The target was an AlpA family phage regulatory protein from Mesorhizobium.

Target sequence: MTLIPLDKLPSKGINYSRNYIDKLIKDDRFPKPVFLSPRRRAFIEADIDAWVQARVDQPDLHRPPPQEPKEPKRVDHDEVAA

Starting antibody Fv, numbered sequentially along each chain: VH: EVQLQQSGAELVKPGASVKLSCTASGFKSNYYLDHWVKQRPEQGLEWIGRILRFSGSTKYDPKFQGKATITADTSSNTAYLQLSSLTSEDTAVYYCARELGVPYWGQGTTLTVSS VL: DIVLTQSQKFMSTSVGDRVSVTCKASQNIEDDLAWYQQKPGQSPKALIYSADSRYSGVPDRFTGSGSGTDFTLTISNVQSEDLAEYFCQQHFETPYTFGGGTKLEIK

The two are predicted to dock like this:
């Protein structure tokens, strides 16, 4: 099992802000993180790949929202905008 | 091509329960939300709820809690809507849709609740 | 719950005209709004997502605009096959509510 941190999501083509990702997680529209500590979280890479594969399978299904201005990177768990 | 195939029309008595199905084909991943939508001619479209097939997690419009139960079978790629304690208010066409704002809606299932 | 209001329940127009269908949200929903077309006897068909983006295969005479609380679907050069009911739906938060619909008649 491989974990990836939030700041490595762009390597999977995911350029959403941290706030937008948190909104998606609350609605089950993005994989739930695992917590490495109370303030540090990561994603299971296989879960991210499954999420991405669903979008690849249906290229007309989802268009990402317009990219928000990128926030400065933060290292805290899920409370910082990306 | 993605297809959502819904079960056939149902005619049921008040007080009964019914389970409607929606089977998807053409997908490699189960990381999708499957939504259920109710339509009556004068009431428009009403979002009932949805299920994440990947985990089984559900959310409902509060007005359908206790009325509707959404489940899924990952092995058959089928989502279900169970409606309980049926009344005439449940007479409607029910649609499944995979993800919101998309062209992949099922054909609809007509449910008639009649004495 | 976020209420979406389509203030015009019925609209009548002629082939070649331009018509605008409005949708007002009870709170800021950013651009998380979709537009659907439903022709008589058919399932809803998605036209617009993210307020202004057309799905593949949707004619360019269908244009979505707006953000925040005020949204518009504009149909330019109306065709006879555009006879349908048009719905908005918000995707900002559950329950993902629909507008009440606007029936477009073509004379």
């Amino acid at each position: 099992m491989t974990l990836i941190p939030l700041d490595k999501l762009p390597s999977k083509g995911i350029n959403y802000s941290r706030n937008y990702i948190d909104k998606l997680i609350k609605d089950d529209r993005f994989p739930k993180p695992v917590f490495l500590s109370p303030r540090r979280r990561a994603f299971i890479e296989a879960d991210i790949d499954a999420w991405v594969q669903a979008r690849v399978d249906q290229p007309d299904l989802h268009r990402p929202p317009p990219q928000e201005p990128k926030e400065p990177k933060r290292v805290d768990h899920d409370e910082v905008a990306a | 091509e993605v297809q959502l195939q819904q079960s056939g029309a149902e005619l049921v008595k008040p007080g009964a329960s019914v389970k409607l199905s929606c089977t998807a084909s053409g997908f490699k991943s189960n990381y999708y939300l499957d939504h259920w939508v109710k339509q009556r001619p004068e009431q428009g479209l009403e979002w009932i709820g949805r299920i994440l097939r990947f985990s089984g997690s559900t959310k409902y419009d509060p007005k359908f809690q206790g009325k509707a139960t959404i489940t899924a079978d990952t092995s058959s790629n089928t989502a279900y809507l169970q409606l309980s304690s049926l009344t005439s208010e449940d007479t409607a066409v029910y649609y499944c849709a995979r993800e919101l704002g998309v062209p992949y809606w099922g054909q609809g299932t007509t449910l008639t609740v009649s004495s | 719950d976020i209420v979406l209001t389509q203030s015009q329940k019925f609209m009548s127009t002629s082939v070649g005209d331009r018509v605008s269908v409005t949708c007002k949200a009870s709170q800021n929903i950013e651009d998380d709004l979709a537009w659907y077309q439903q022709k008589p006897g058919q399932s809803p068909k998605a036209l617009i997502y993210s307020a202004d983006s057309r799905y593949s295969g949707v004619p360019d005479r269908f244009t979505g605009s707006g953000s925040g609380t005020d949204f518009t679907l504009t149909i330019s050069n109306v065709q006879s096959e555009d006879l349908a009911e048009y719905f908005c739906q918000q995707h900002f938060e559950t329950p993902y509510t629909f507008g009440g619909g606007t029936k477009l008649e073509i004379k």

All structures and binding effects here were computed, and it would take experiments to confirm them.

## Variant 1: heavy Y31W

The first replacement was heavy Y31W, in CDR-H1. The tyrosine lay against target Phe30, Pro31, Ala50 and Trp51, and its backbone hydrogen-bonded to target Arg55. Predicted binding after the replacement was on par with that of the starting design, which remained the baseline.

The tryptophan covered the same patch and reached target Asp28 and Arg29, but the backbone bond was gone. Either aromatic ring seemed to suit this nonpolar surface.

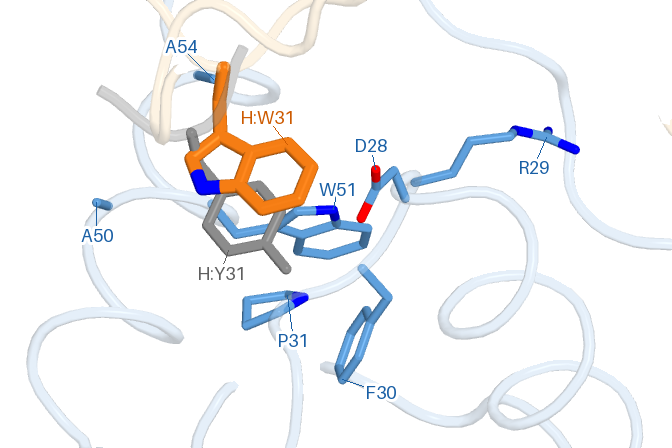
Heavy Y31W near target Phe30, Pro31 and Trp51, with the old side chain gray, the new one orange and target residues blue. These views use one predicted model apiece and draw its polar contacts as dashes; the description keeps to bonds found in a majority of the models.

## Variant 2: heavy Y32M + light Y96M

Next came heavy Y32M + light Y96M. Heavy Tyr32, in CDR-H1, touched target Ala54, Gln58 and Leu61 and hydrogen-bonded to that alanine's backbone. Light Tyr96, in CDR-L3, only grazed target Asp27. The result was predicted to be a far looser binder than the baseline.

No reliable bound structure emerged. Methionine lacks tyrosine's ring and hydroxyl, which may have mattered at heavy position 32, though neither replacement was tested alone.

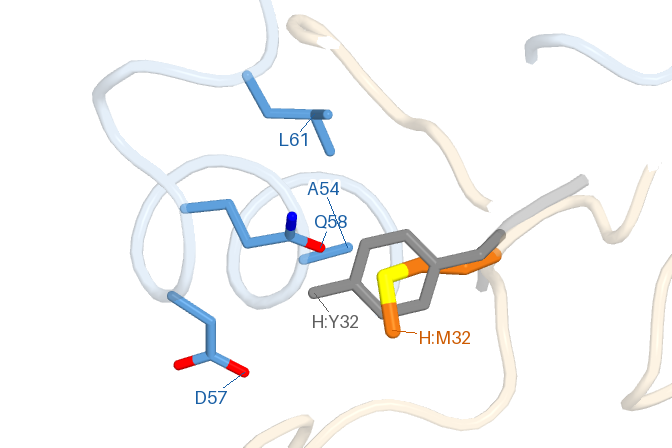
Heavy Y32M, laid onto the earlier pose, beside target Ala54, Gln58 and Leu61.

## Variant 3: heavy R98G + light F92Y

Heavy R98G + light F92Y changed both CDR3 loops. Heavy Arg98 had brushed target Gln58 and Leu61, and light Phe92 had brushed target Lys23 and Asp27. For this pair, the computed binding verdict was unfavorable.

The variant could not be placed with confidence, so contacts offered no explanation. One possibility was that glycine loosened the base of CDR-H3.

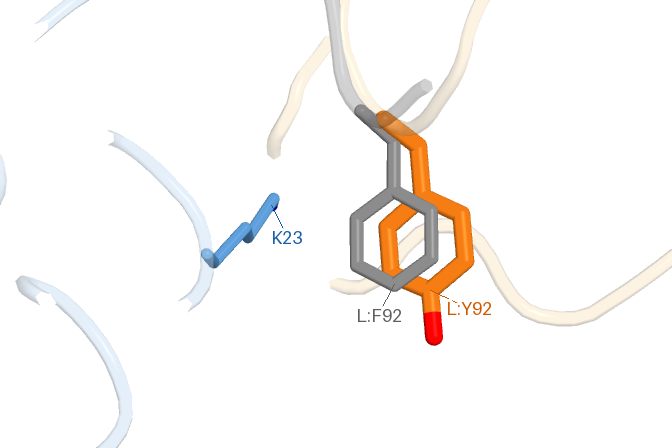
Light F92Y, laid onto the earlier pose, beside target Lys23.

## Variant 4: heavy F27T + heavy L52Y

In heavy F27T + heavy L52Y, the outgoing CDR-H1 phenylalanine had rested on target Gln58, and the CDR-H2 leucine on target Asp28. The binder bearing these replacements was predicted to engage the target far less tightly than the baseline did.

Its position on the target was uncertain. Threonine may have offered too little surface, or tyrosine too much bulk.

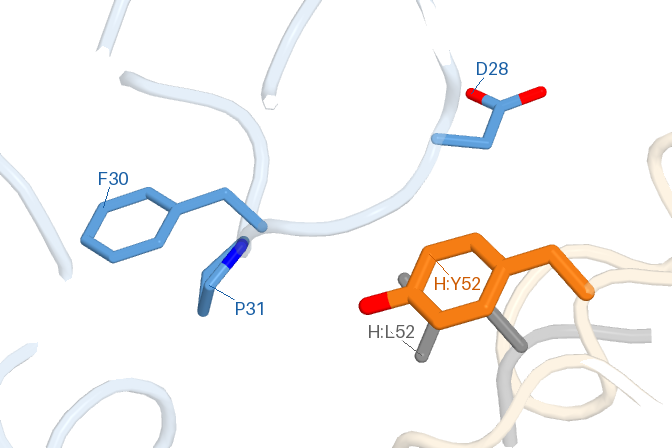
Heavy L52Y with target Asp28, Phe30 and Pro31.

## Variant 5: heavy L33I + light Y96I

Heavy L33I + light Y96I put an isoleucine into each chain. Heavy Leu33, in CDR-H1, had leaned on target Arg29, while light Tyr96 scarcely reached target Asp27. Think of this pair as a large predicted downgrade to binding.

There was no dependable complex to inspect. Isoleucine branches close to the backbone and may have fitted poorly at either site.

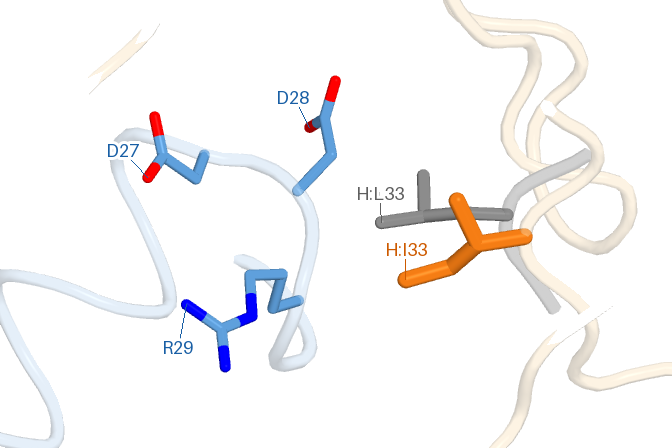
Heavy L33I, laid onto the earlier pose, near target Asp27, Asp28 and Arg29.

## Variant 6: heavy Y31T + heavy S57A

Heavy Y31T + heavy S57A replaced the tyrosine on the target's Phe30 and Trp51 patch, along with a CDR-H2 serine that hydrogen-bonded to target Asp28. Predicted binding afterward was worse than that of the baseline.

The new contacts could not be established. Threonine cannot cover what an aromatic ring covers, and alanine has no hydroxyl, so either loss could have been responsible.

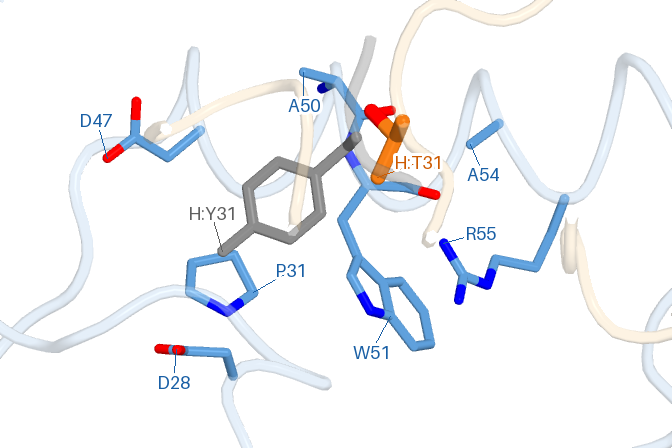
Heavy Y31T, laid onto the earlier pose, near target Pro31, Ala50 and Trp51.

## Variant 7: heavy F27N + light D31N

Then came heavy F27N + light D31N. Heavy Phe27 lay against target Gln58, whereas light Asp31, in CDR-L1, had no lasting target contact. The resulting antibody was modelled as a much looser binder than the baseline.

No trustworthy arrangement was found. Both variants that removed heavy Phe27 fared badly, hinting that its ring supported the loop or the interface, but each carried another replacement too.

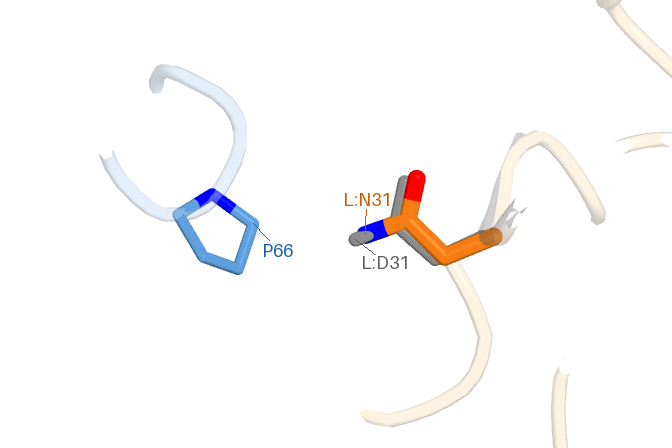
Light D31N, laid onto the earlier pose, with target Pro66.

## Variant 8: heavy F54Y

Heavy F54Y added a hydroxyl to a CDR-H2 ring that sat against target Asp47. Here the predicted binding verdict was favorable, and the variant became the baseline.

The tyrosine kept that contact, hydrogen-bonded to target Asp47 and also touched target Ala50. The likely benefit was that the carboxylate gained a hydrogen-bond donor while the ring's packing was preserved.

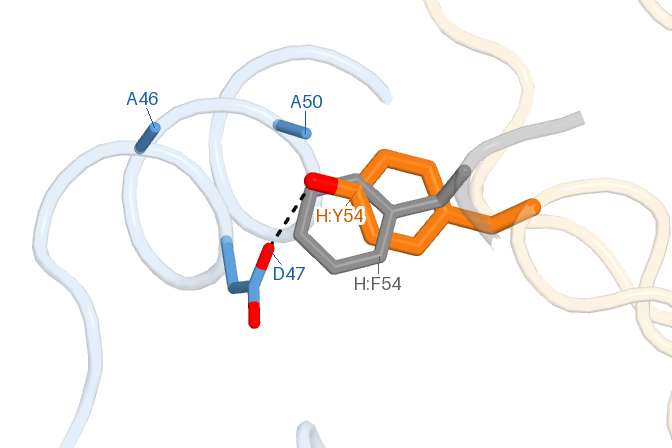
Heavy F54Y with target Ala46, Asp47 and Ala50.

## Variant 9: heavy Y31W + heavy L100H

On that background came heavy Y31W + heavy L100H. Heavy Tyr31 still covered target Phe30, Pro31, Ala50 and Trp51, while heavy Leu100, in CDR-H3, had no consistent partner. This binder was predicted to engage the target more tightly than the baseline did, and both replacements were carried forward.

The tryptophan lay on target Phe30, Pro31 and Trp51. The histidine met target Leu61 and His62, hydrogen-bonding to the latter. The antibody also shifted: the backbone bond from heavy Lys28 moved from target Asp57 to Gln58, and heavy Ser29 lost its bond to target Ala50. Since heavy Y31W had been neutral earlier, the histidine seemed the likelier contributor, although it was never tested alone.

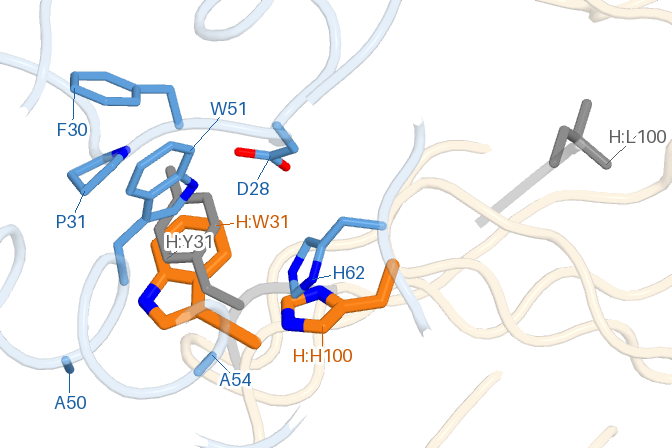
Heavy Y31W + heavy L100H with target Phe30, Pro31, Trp51 and His62.

## Variant 10: heavy L52R + light F92W

Heavy L52R + light F92W replaced the leucine resting on target Asp28 and a phenylalanine that by then just skimmed target Lys26. In the predictions, this amounted to a large downgrade to binding.

The arginine formed a salt bridge with target Asp28 and hydrogen-bonded to the backbone of target Lys26, while the tryptophan found no stable contact. But the antibody shifted, and heavy Tyr54 lost its hold on target Asp47. An attractive local charge pair may thus have come at the expense of the wider fit.

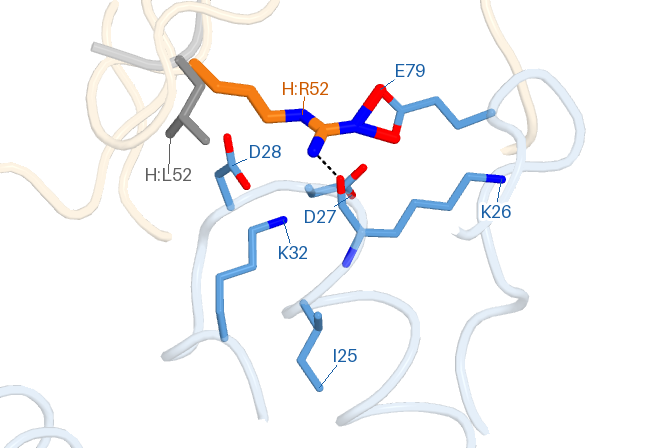
Heavy L52R, with the old binder laid onto the new pose, near target Lys26, Asp27 and Asp28.

## Variant 11: heavy K28Y + light D31K

Next was heavy K28Y + light D31K. Heavy Lys28, in CDR-H1, touched target Asp57 and Gln58, with a backbone hydrogen bond to the glutamine. Light Asp31 still had no regular partner. Computed binding after these replacements was worse than that of the baseline.

The tyrosine kept only the packing against target Gln58, and the new light-chain lysine made no persistent contact. The lost heavy-chain contacts were a plausible cause, though the light-chain charge reversal could have contributed.

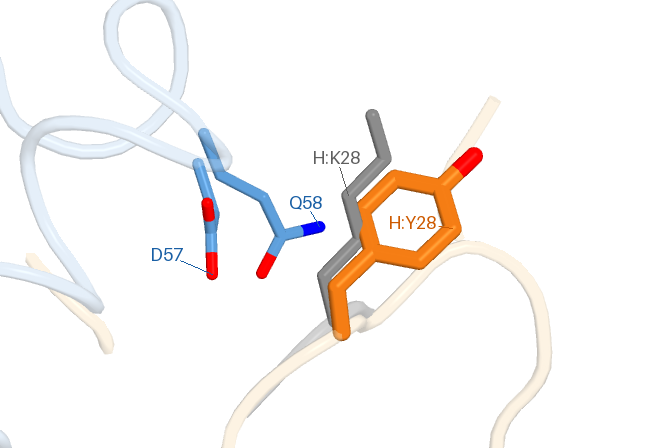
Heavy K28Y with target Asp57 and Gln58.

## Variant 12: heavy S29G + heavy Y54N

Heavy S29G + heavy Y54N followed. The CDR-H1 serine touched target Ala54, and the tyrosine lay on target Asp47 and Ala50, hydrogen-bonding to the aspartate. The resulting design was predicted to be a far looser binder than the baseline.

Its bound geometry remained unresolved. Asparagine can donate a hydrogen bond but may have lacked tyrosine's reach, and glycine may have made CDR-H1 too flexible.

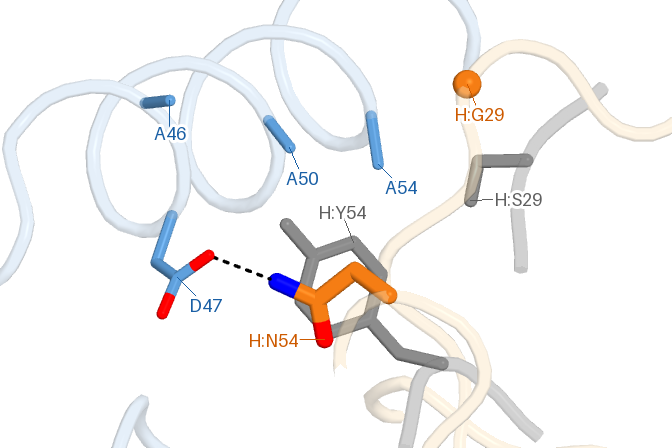
Heavy S29G + heavy Y54N with target Asp47, Ala50 and Ala54.

## Variant 13: light D32E + light Y55K

Light D32E + light Y55K changed a CDR-L1 aspartate salt-bridged to target Lys23 and a CDR-L2 tyrosine in glancing contact with target Arg63. The computed verdict on binding was favorable, and the pair joined the baseline.

The glutamate bridged to both target Lys23 and Arg63, while the lysine had no settled contact. Elsewhere, heavy Tyr32 gained hydrogen bonds to target Gln58 and His62, and heavy Val102 lost a backbone bond to target Leu61. Glutamate's extra length plausibly helped it span the basic residues, but its effect was not isolated.

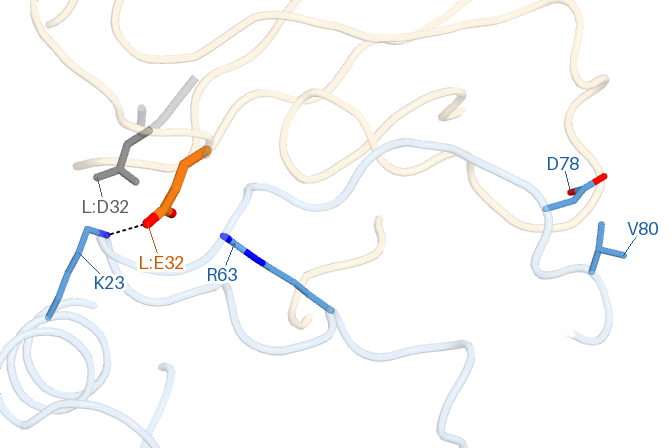
Light D32E with target Lys23 and Arg63.

## Variant 14: heavy L52N

Heavy L52N exchanged the leucine against target Asp28 for a polar residue of similar size. The binder bearing it was predicted to engage the target far less tightly than the baseline did.

The asparagine hydrogen-bonded to the side chain and backbone of target Asp28. Yet the antibody moved, heavy Val2 and Phe27 left target Leu61, and heavy Gly26 lost its bond to target Gln58. Together with the tyrosine and arginine variants, this suggested that a compact, nonpolar side chain here kept the rest of the interface aligned.

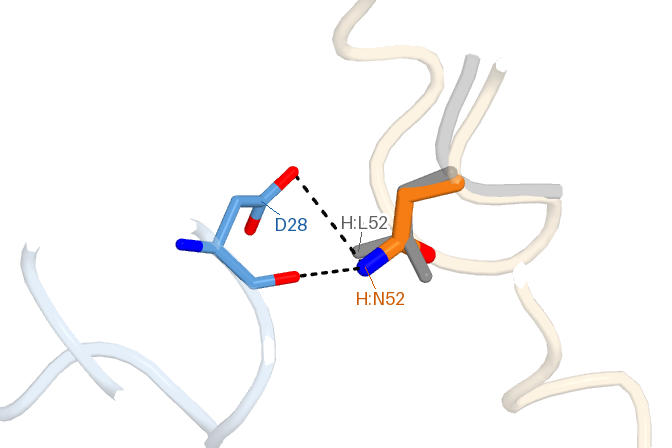
Heavy L52N with target Asp28.

## Variant 15: light D52T

Light D52T removed a charge from CDR-L2, at a position with no sustained target contact. Think of it as a neutral replacement for predicted binding, one that left the baseline unchanged.

The threonine did not engage the target consistently either, which probably explained the indifference.

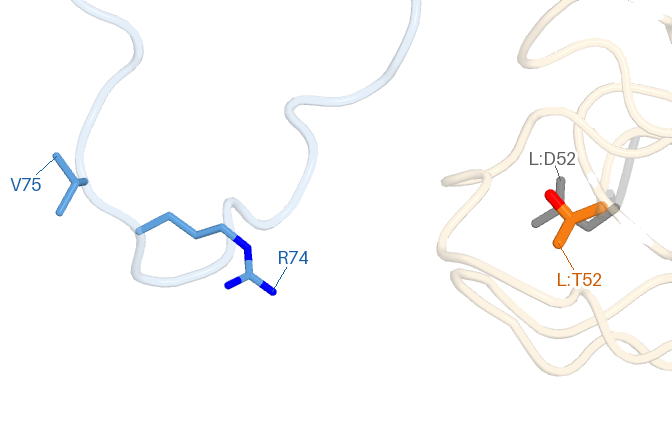
Light D52T with target Arg74 and Val75.

## What the predictions favored

The best design was variant 13, carrying heavy Y31W + heavy F54Y + heavy L100H + light D32E + light Y55K. It was predicted to bind far better than the starting antibody, with moderate confidence in its modelled interface.

Final sequence: VH: EVQLQQSGAELVKPGASVKLSCTASGFKSNWYLDHWVKQRPEQGLEWIGRILRYSGSTKYDPKFQGKATITADTSSNTAYLQLSSLTSEDTAVYYCAREHGVPYWGQGTTLTVSS VL: DIVLTQSQKFMSTSVGDRVSVTCKASQNIEDELAWYQQKPGQSPKALIYSADSRKSGVPDRFTGSGSGTDFTLTISNVQSEDLAEYFCQQHFETPYTFGGGTKLEIK

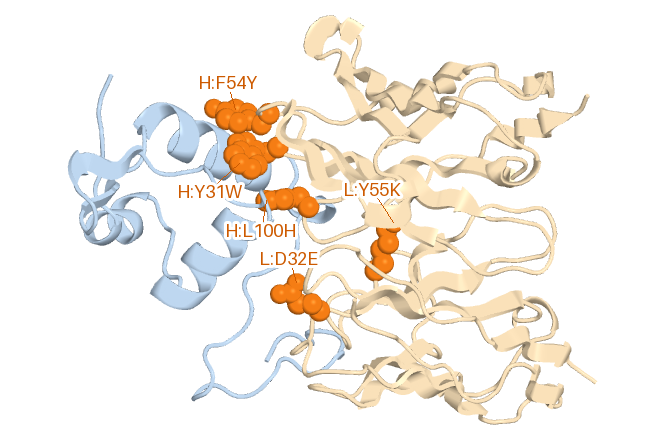
The whole final complex, with the target pale blue, the binder pale orange and side chains that differ from the start as orange spheres.

So what did this target want? The predictions favored a large aromatic at heavy position 31, over target Phe30, Pro31 and Trp51, and a tyrosine at heavy 54 to hydrogen-bond with target Asp47. At target Asp28 they favored leucine at heavy 52, with heavy Arg50 and Ser57 supplying the polar contacts.

Other preferences rested on paired replacements and were less certain. Heavy Phe27, Tyr32 and His100 offered rings and hydrogen bonds to the target stretch around Gln58, Leu61 and His62, and heavy Leu33 lay against target Arg29. A long acidic side chain at light 32 suited target Lys23 and Arg63.

The predictions argued against trading the heavy chain's contacting aromatics for small or flexible residues, and against bulky or polar residues at heavy 52. A new hydrogen bond or salt bridge was not enough by itself, and had to be weighed against what the rest of the interface gave up.